The target was a lipoprotein from Chromobacteriaceae, possibly a single domain of it.

Target sequence: MKKLAALAVLPLIACSKFHGETWTATKDMPAFEQANDDLRNPVFTIKQGEACTPLDESVQKVYAYTKVRCSNKEGWVVDDAFQK

Starting antibody Fv, numbered sequentially along each chain: VH: QVQLVQSGAEVKKPGASVKVSCKASGYTFTYPAIHWVRQAPGQGLEWMGTIIHTSAATNYAQKFQGRVSMTRDTSTSTVYMELSSLRYEDTAVYYCARPGLRFDAEISYLYRLGIAYWGQGTLVTVSS VL: QSVLTQPASVSGSPGQSITISCTGTSSDIGDDDYVSWYQQHPGKAPKLMIYEDSKRPSGVSSRFSGSKSGNTASLTISGLQAEDEADYYCFSSDDNDPNVFGGGTKLTVL

Modelled complex:
Amino acid sequence: MKKLAALAVLPLIACSKFHGETWTATKDMPAFEQANDDLRNPVFTIKQGEACTPLDESVQKVYAYTKVRCSNKEGWVVDDAFQK
Amino acid sequence: QVQLVQSGAEVKKPGASVKVSCKASGYTFTYPAIHWVRQAPGQGLEWMGTIIHTSAATNYAQKFQGRVSMTRDTSTSTVYMELSSLRYEDTAVYYCARPGLRFDAEISYLYRLGIAYWGQGTLVTVSS
Amino acid sequence: QSVLTQPASVSGSPGQSITISCTGTSSDIGDDDYVSWYQQHPGKAPKLMIYEDSKRPSGVSSRFSGSKSGNTASLTISGLQAEDEADYYCFSSDDNDPNVFGGGTKLTVL
């Protein structure tokens, strides 16, 4: 038996502060694939009035991101312009 | 119109601390970061760090690590910069400033407008 | 900490053009870095003149233009006027260790 199956380390329990809320976009916003301070390549646009569900947060060196799901697309936003 | 209004000038002795406030208005306080930049008399601009008001997360320039503390009060849309163990060379004008972002949905492009909005500055004088 | 290199001073006569350089390492000014330029009159806060290397904010005169080539950014001011006399700073930012100003350039209009 020469392969060690790396069992996933027990996940750190991340307490989600989000519980399926619905947020409504107050303006058009870009969404990004990664929360990495690189704002050059949006993967989709959240339209004003679109309903989204917040999923996560990530704080980087320059920007704080919120991960949202809008319809069947997920992405990270830096401009948190939602009615909550 | 975006405005950043800072607290007034301060005179401090060496070894003391100073806490400068920066109140934001004219936009939602959800925008990512507030920068702090100082300028000693006759000298250039020096970046000190950032605070992200939504999370209170901070990023400090290495030079100020251990002496600077940035905080915020979301109920008043105010951020604070505290510099401790003051020295004569800390005499400077301290600015809060915030980057601008503008999204053009038609071309799917996010303009990074640089540091578009500046407070009026707060003179901190360190003297005996 | 690195500081972007600018000439300490430049001068020109009314109506002339001048160029202020801003040079860094490839990590300070490269293809992925955004360079911005700030004008500062005595006793005033800096004012954004150029962003994303070459773009002007609304309300900034077309006499101001910016460019970036290699590890050097340039601010060009054409048709110099007395009110252009000020200090000028470049600032470079990216997703690595971005937040660095140049040393500043004093522009004198003779």

All structures and binding changes here were computed predictions, not measurements.

The first mutant had glycine in place of heavy-chain Ala57, which grazed target Val59, and leucine in place of light-chain Asp95, which lay against target Asp37 near the like-charged Asp38. Predicted binding was flat against the starting design, which remained the running best. Gly57 still grazed Val59, and Leu95 met both aspartates. Any relief from charge repulsion may have been offset by setting a greasy side chain among acids.

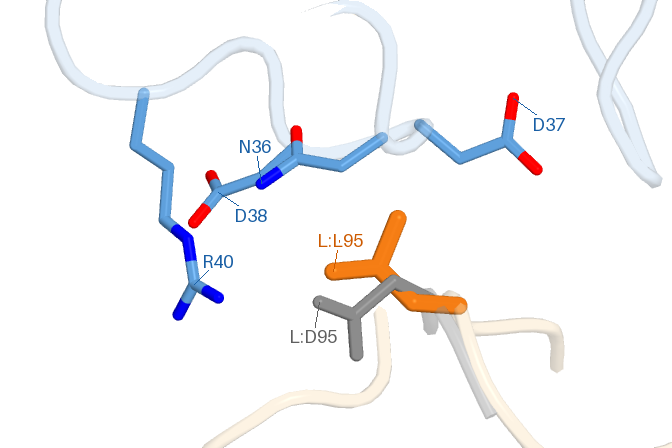
Leucine in place of light-chain Asp95, with the old side chain gray, the new one orange, and target Asn36, Asp37, Asp38 and Arg40 blue. Only one of the repeated predictions is pictured each time, with dashes for its possible hydrogen bonds; a bond that most other predictions lack is treated as absent in the text.

The next mutant had isoleucine in place of Thr30, arginine in place of Pro99 and tyrosine in place of Phe103 on the heavy chain, plus serine in place of light-chain Asp95. Thr30 had touched target Asp80, Pro99 had no stable partner, Phe103 had covered target Asp28, Met29, Pro30 and Thr45, and Asp95 had met target Asp37. The set was predicted to benefit binding and became the running best. In a shifted pose, Tyr103 kept the ring's contacts and hydrogen-bonded to Thr45, Arg99 reached target Tyr63, Ile30 lost contact, and Ser95 only brushed target Asn36 and Asp37. Heavy-chain Phe29 and Leu101 picked up target Lys27 and Tyr63, respectively. The new hydrogen bond and reduced repulsion plausibly helped, though no substitution could be credited alone.

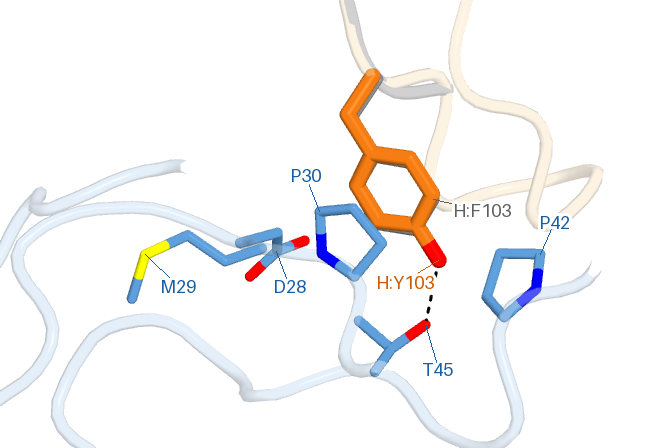
Tyrosine in place of heavy-chain Phe103, with target Asp28, Met29, Pro30 and Thr45.

Glutamine in place of heavy-chain Thr50 came with tryptophan in place of heavy-chain Leu110. Thr50 had made no lasting contact, while Leu110 had nestled against target Pro30, Phe32 and Leu39. This mutant was expected to bind far less avidly than the running best and was dropped. No reliable complex emerged, but tryptophan may have been too bulky for that hydrophobic patch.

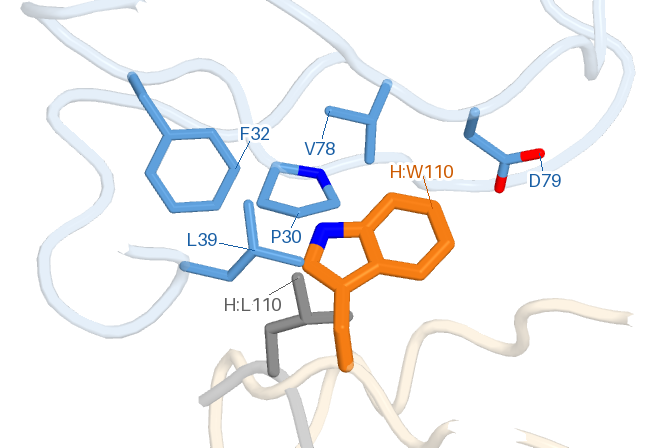
Tryptophan in place of heavy-chain Leu110, with target Pro30, Phe32 and Leu39.

The heavy chain then received proline in place of Thr50, which had no partner, and phenylalanine in place of Ile52, which rested on target Tyr63 and Ala64. Predicted binding went up, making this the running best. Pro50 stayed out of contact, Phe52 lay on Ala64, and heavy-chain Phe29 lost target Lys27. These contacts did not explain the gain; a subtle reshaping of the loop was one possibility.

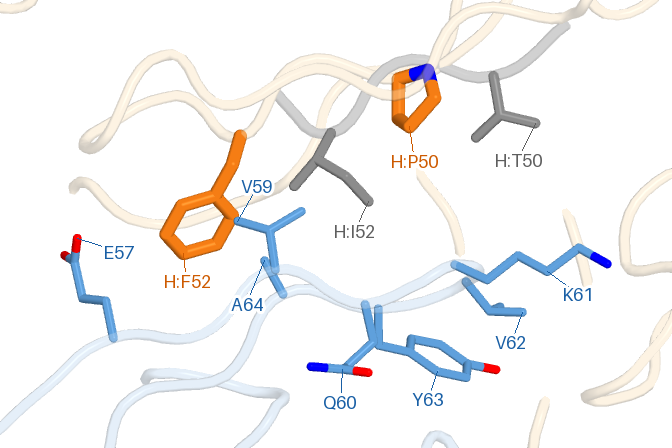
Phenylalanine in place of heavy-chain Ile52 and proline in place of Thr50, with target Val59, Val62, Tyr63 and Ala64.

Another mutant combined leucine in place of heavy-chain Phe52, serine in place of heavy-chain Arg112, and threonine in place of both light-chain Asp94 and Pro98. Phe52 had touched target Ala64, Arg112 target Leu39, and Asp94, faintly, target Val62; Pro98 had no regular contact. The combination was predicted to be highly detrimental relative to the running best and was discarded. Its placement on the target was too uncertain to reveal which substitution mattered.

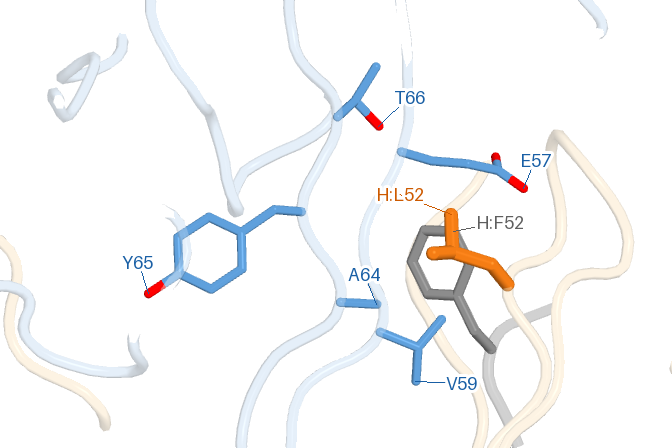
Leucine in place of heavy-chain Phe52, with target Val59, Ala64 and Tyr65.

Next came arginine in place of heavy-chain Tyr31, which lay on target Trp23 and Asp80, and isoleucine in place of heavy-chain Leu101, which lay on target Tyr63 and Val78. The mutant was expected to bind less avidly than the running best and was not kept. Arg31 formed a salt bridge with Asp80 but lost Trp23, and Ile101 traded Val78 for target Asp79. Elsewhere in the heavy chain, Arg99 gained target Val62, but Tyr103 lost target Asp28 and Leu110 lost target Pro30. The salt bridge apparently did not repay the disturbed packing.

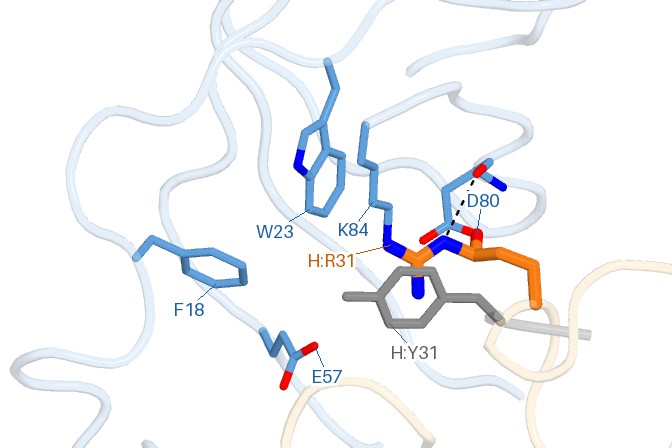
Arginine in place of heavy-chain Tyr31, with target Trp23, Asp80 and Lys84.

Threonine in place of heavy-chain Tyr31, the neighbor of target Trp23 and Asp80, was paired with methionine in place of heavy-chain Arg112, the neighbor of target Leu39. Modelled binding was flat, and the running best stood. Thr31 made no consistent contact, suggesting that the ring there was dispensable. Met112 still leaned on Leu39, so arginine had probably contributed its long hydrocarbon stem more than its charge.

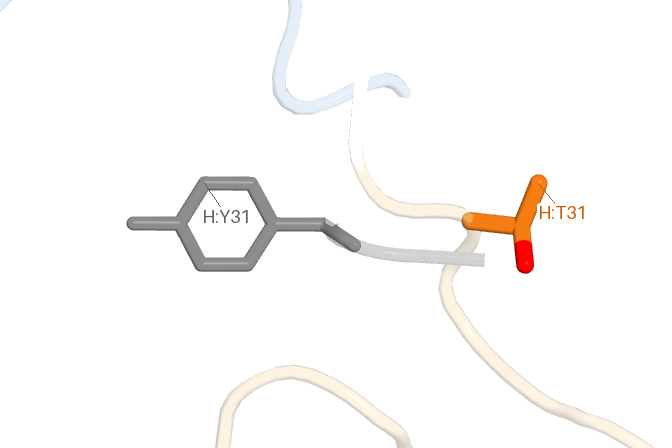
Threonine in place of heavy-chain Tyr31, with the old binder laid onto the new pose and no target residue near enough to draw.

A further heavy-chain mutant had histidine in place of Phe29, phenylalanine in place of Tyr31, tryptophan in place of Phe52 and tyrosine in place of Ala105. Phe29 had skimmed target Asp80 and Phe82, Tyr31 had met target Trp23 and Asp80, Phe52 target Ala64, and Ala105 target Asp28. These substitutions were predicted to be strongly detrimental, leaving the running best in place. No dependable pose was found. Crowding at position 52 or 105 was a possible cause.

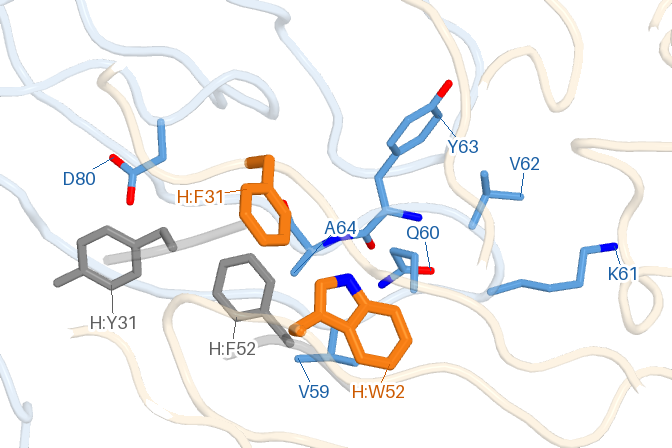
Tryptophan in place of heavy-chain Phe52 and phenylalanine in place of Tyr31, with target Val59, Tyr63, Ala64 and Asp80.

Valine in place of heavy-chain Phe52, which sat on target Ala64, accompanied tyrosine in place of heavy-chain Ser55, which just reached target Glu57 and Val59. This mutant was expected to bind much as the running best did and was not adopted. Val52 touched Val59 and Ala64, Tyr55 settled on Val59, and heavy-chain Arg99 gained target Val62. The added ring may have compensated for the one removed.

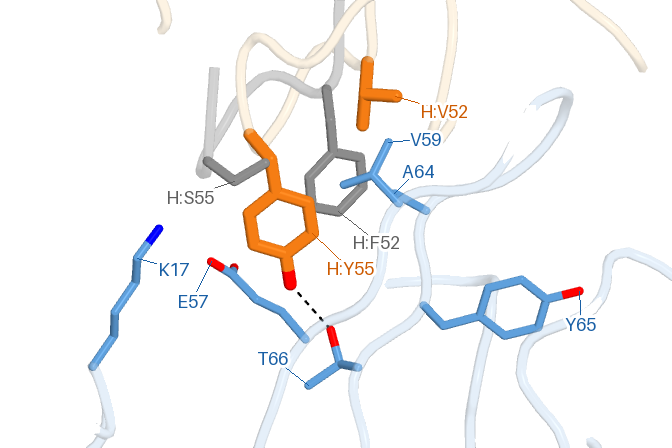
Valine in place of heavy-chain Phe52 and tyrosine in place of Ser55, with target Glu57, Val59 and Ala64.

Lysine in place of heavy-chain Arg98 was tried with tyrosine in place of light-chain Asp94. Arg98 had formed a salt bridge with target Asp79, and Asp94 had grazed target Val62. Computed binding stayed level, so the running best was retained. Lys98 lost the bridge, whereas Tyr94 lay against target Asp37 and Asp38 and hydrogen-bonded to their backbone. Heavy-chain Arg99 gained Val62, and heavy-chain Leu101 gained Asp79. Gains and losses perhaps cancelled.

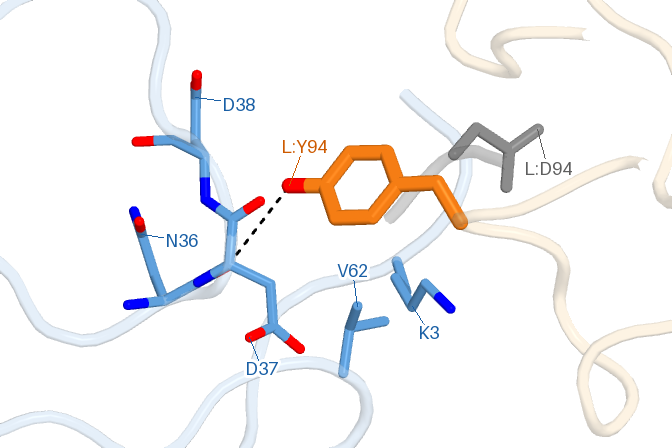
Tyrosine in place of light-chain Asp94, with target Asp37, Asp38 and Val62.

The following mutant had methionine in place of heavy-chain Tyr31, beside target Trp23 and Asp80, and asparagine in place of heavy-chain Ala105, beside target Asp28. The pair was predicted to be very detrimental relative to the running best and was set aside. The complex could not be modelled with confidence. Since an earlier mutant had tolerated losing the Tyr31 ring, suspicion fell on the larger residue at 105.

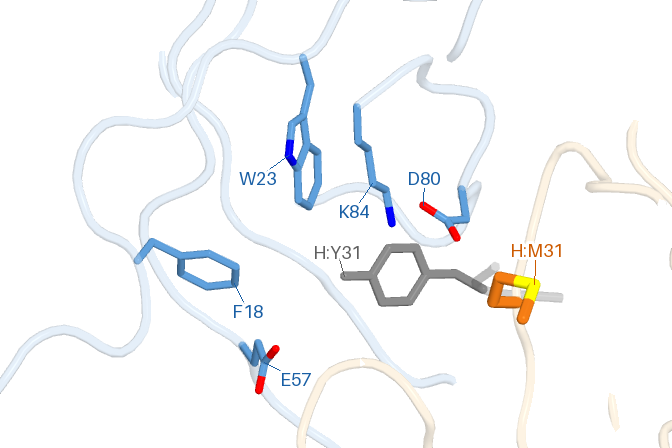
Methionine in place of heavy-chain Tyr31, with target Phe18, Trp23 and Asp80.

Valine in place of heavy-chain Leu110, which contacted target Pro30, Phe32 and Leu39, was joined by tyrosine in place of light-chain Asp94, at the edge of target Val62. The mutant was expected to bind much less avidly than the running best and was dropped. It gave no trustworthy pose. Tyr94 had been tolerated before, which pointed to valine, perhaps too short for a patch where tryptophan had seemed too large.

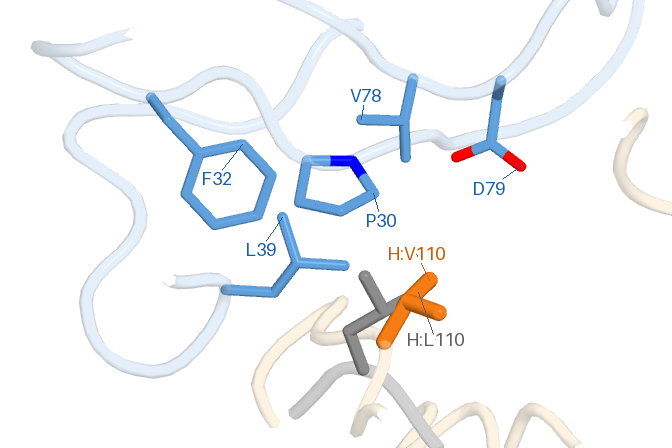
Valine in place of heavy-chain Leu110, with target Pro30, Phe32 and Leu39.

Proline in place of heavy-chain Tyr31 and threonine in place of heavy-chain Ala105 again changed the residues facing target Trp23 and Asp80 and, for alanine, target Asp28. Predicted binding fell sharply, and the running best stayed. The binding geometry was unresolved. Proline might have distorted its loop, but the result also fitted a lack of room at 105, even for threonine.

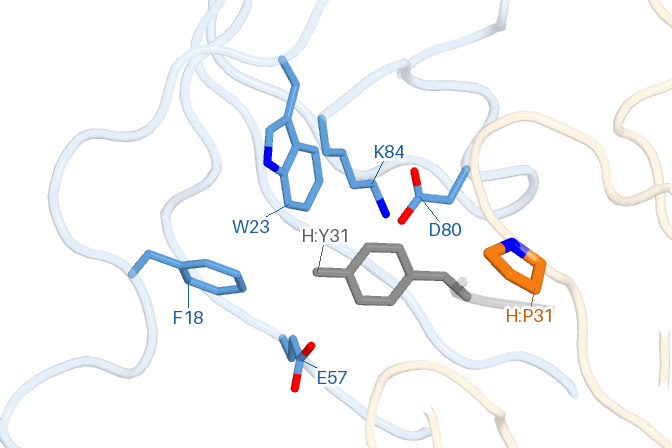
Proline in place of heavy-chain Tyr31, laid onto the earlier design's pose, with target Trp23 and Asp80.

The heavy chain next took lysine in place of Ala57, by then resting on target Val59, and tryptophan in place of Tyr103, which covered target Asp28, Met29 and Pro30 and hydrogen-bonded to target Thr45. These were predicted to be severely detrimental relative to the running best and were not carried forward. No convincing complex formed in the prediction. Tryptophan lacked the hydroxyl and added bulk, while lysine brought charge to a nonpolar contact; either could have been responsible.

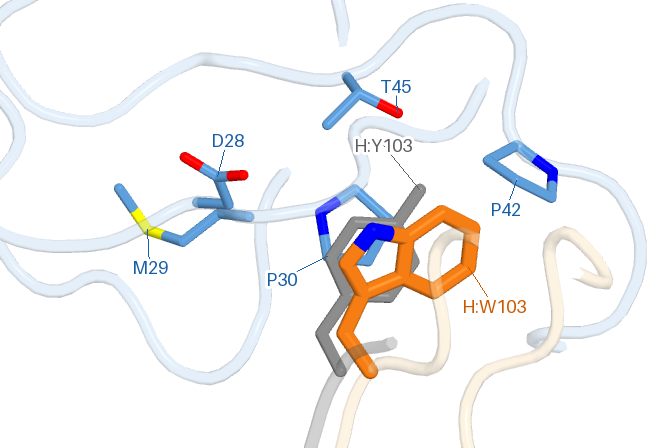
Tryptophan in place of heavy-chain Tyr103, with target Asp28, Met29, Pro30 and Thr45.

Histidine in place of heavy-chain Ala105, against target Asp28, came with tryptophan in place of heavy-chain Ser108, which lightly touched target Pro42 and Thr45. This mutant was expected to bind far less avidly than the running best and was discarded. Its pose was uncertain. Crowding at 105 again offered an explanation, although the large ring at 108 might also have interfered.

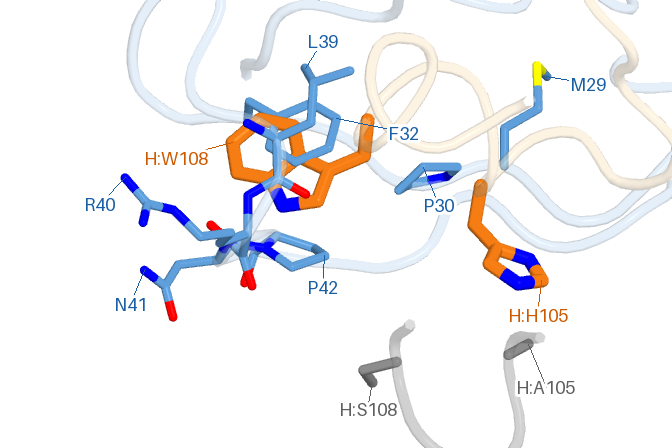
Tryptophan in place of heavy-chain Ser108 and histidine in place of Ala105, laid onto the earlier design's pose, with target Pro30, Phe32 and Pro42.

Tryptophan in place of heavy-chain Ile30, which had no stable partner, was combined with tyrosine in place of light-chain Ser95, which lay on target Asp37. Predicted binding was about flat, leaving the running best unchanged. Trp30 brushed target Lys84, Tyr95 met target Asp38 and hydrogen-bonded to target Arg40, and heavy-chain Leu101 gained target Asp79. These extra contacts may have been worth little more than the water they displaced.

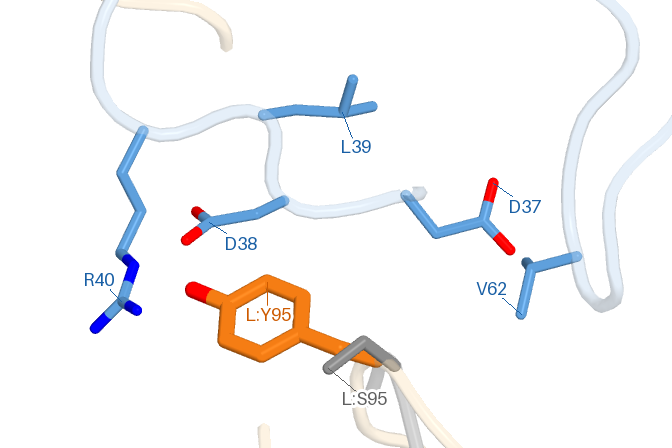
Tyrosine in place of light-chain Ser95, with target Asp37, Asp38 and Arg40.

Another mutant had tryptophan in place of both heavy-chain Phe29 and heavy-chain Asn59. Phe29 had skimmed target Asp80 and Phe82, and Asn59 had hydrogen-bonded to the backbone of target Lys61. It was expected to bind more avidly than the running best and replaced it. Trp29 made no persistent contact, Trp59 lay against Lys61, and heavy-chain Arg99 gained target Val62. A broad ring along the lysine's hydrocarbon stem may have outweighed the lost hydrogen bond, though an indirect effect of Trp29 could not be excluded.

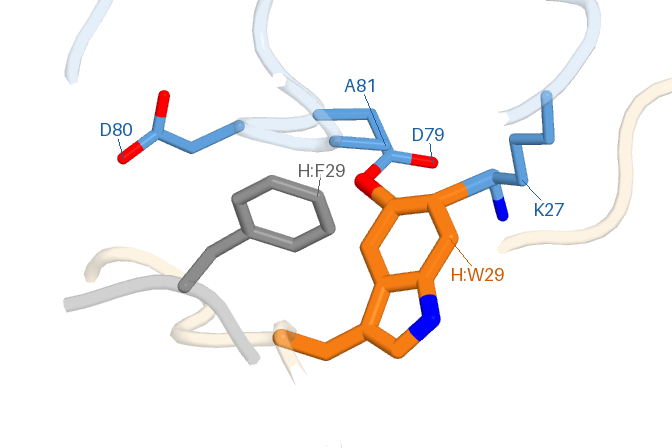
Tryptophan in place of heavy-chain Phe29, with the old binder laid onto the new pose, and target Lys27, Asp79, Asp80 and Ala81.

That mutant was the best overall, with a confidently modelled interface and predicted binding far better than the start. It carried heavy-chain Trp29, Ile30, Pro50, Phe52, Trp59, Arg99 and Tyr103, along with light-chain Ser95.

Its sequence was: VH: QVQLVQSGAEVKKPGASVKVSCKASGYTWIYPAIHWVRQAPGQGLEWMGPIFHTSAATWYAQKFQGRVSMTRDTSTSTVYMELSSLRYEDTAVYYCARRGLRYDAEISYLYRLGIAYWGQGTLVTVSS VL: QSVLTQPASVSGSPGQSITISCTGTSSDIGDDDYVSWYQQHPGKAPKLMIYEDSKRPSGVSSRFSGSKSGNTASLTISGLQAEDEADYYCFSSDSNDPNVFGGGTKLTVL

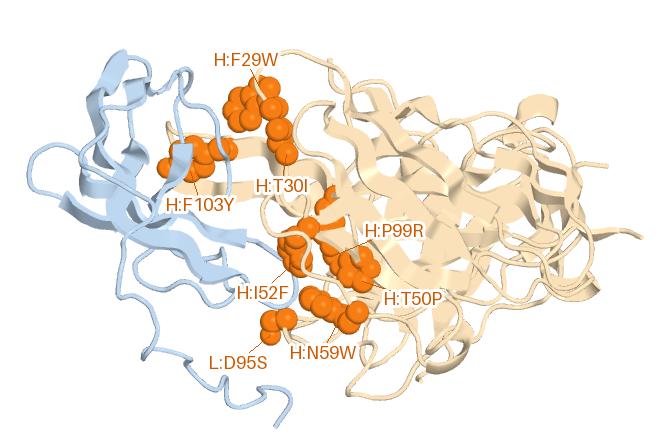
The whole final complex, with the target pale blue, the binder pale orange, and side chains that differ from the start as orange spheres.

The predictions favored an interface carried mainly by the heavy chain's third binding loop. That meant tyrosine at 103 to cover target Met29 and Pro30 and hydrogen-bond to Thr45, a small alanine at 105 against target Asp28, and leucine at 110 on target Pro30, Phe32 and Leu39. A long side chain at 112, arginine or methionine, also suited Leu39. Heavy-chain Pro32, Phe52, Trp59, Arg99 and Leu101 supplied rings and hydrocarbon surface along the target stretch from Val59 to Ala64. The light chain added polar links: backbone hydrogen bonds from Asp32 to target Arg40 and Asn96 to target Lys61, and a salt bridge from Asp33 to target Lys2.

The predictions disfavored every mutant that enlarged heavy-chain Ala105, resized Leu110 or put tryptophan at 103, although none of those substitutions was tested alone. Extra contacts with target Asp37 and Asp38, or a salt bridge to target Asp80, brought no net predicted gain. They favored keeping the close fit around target Pro30 while adding aromatic packing along target Val59 to Ala64.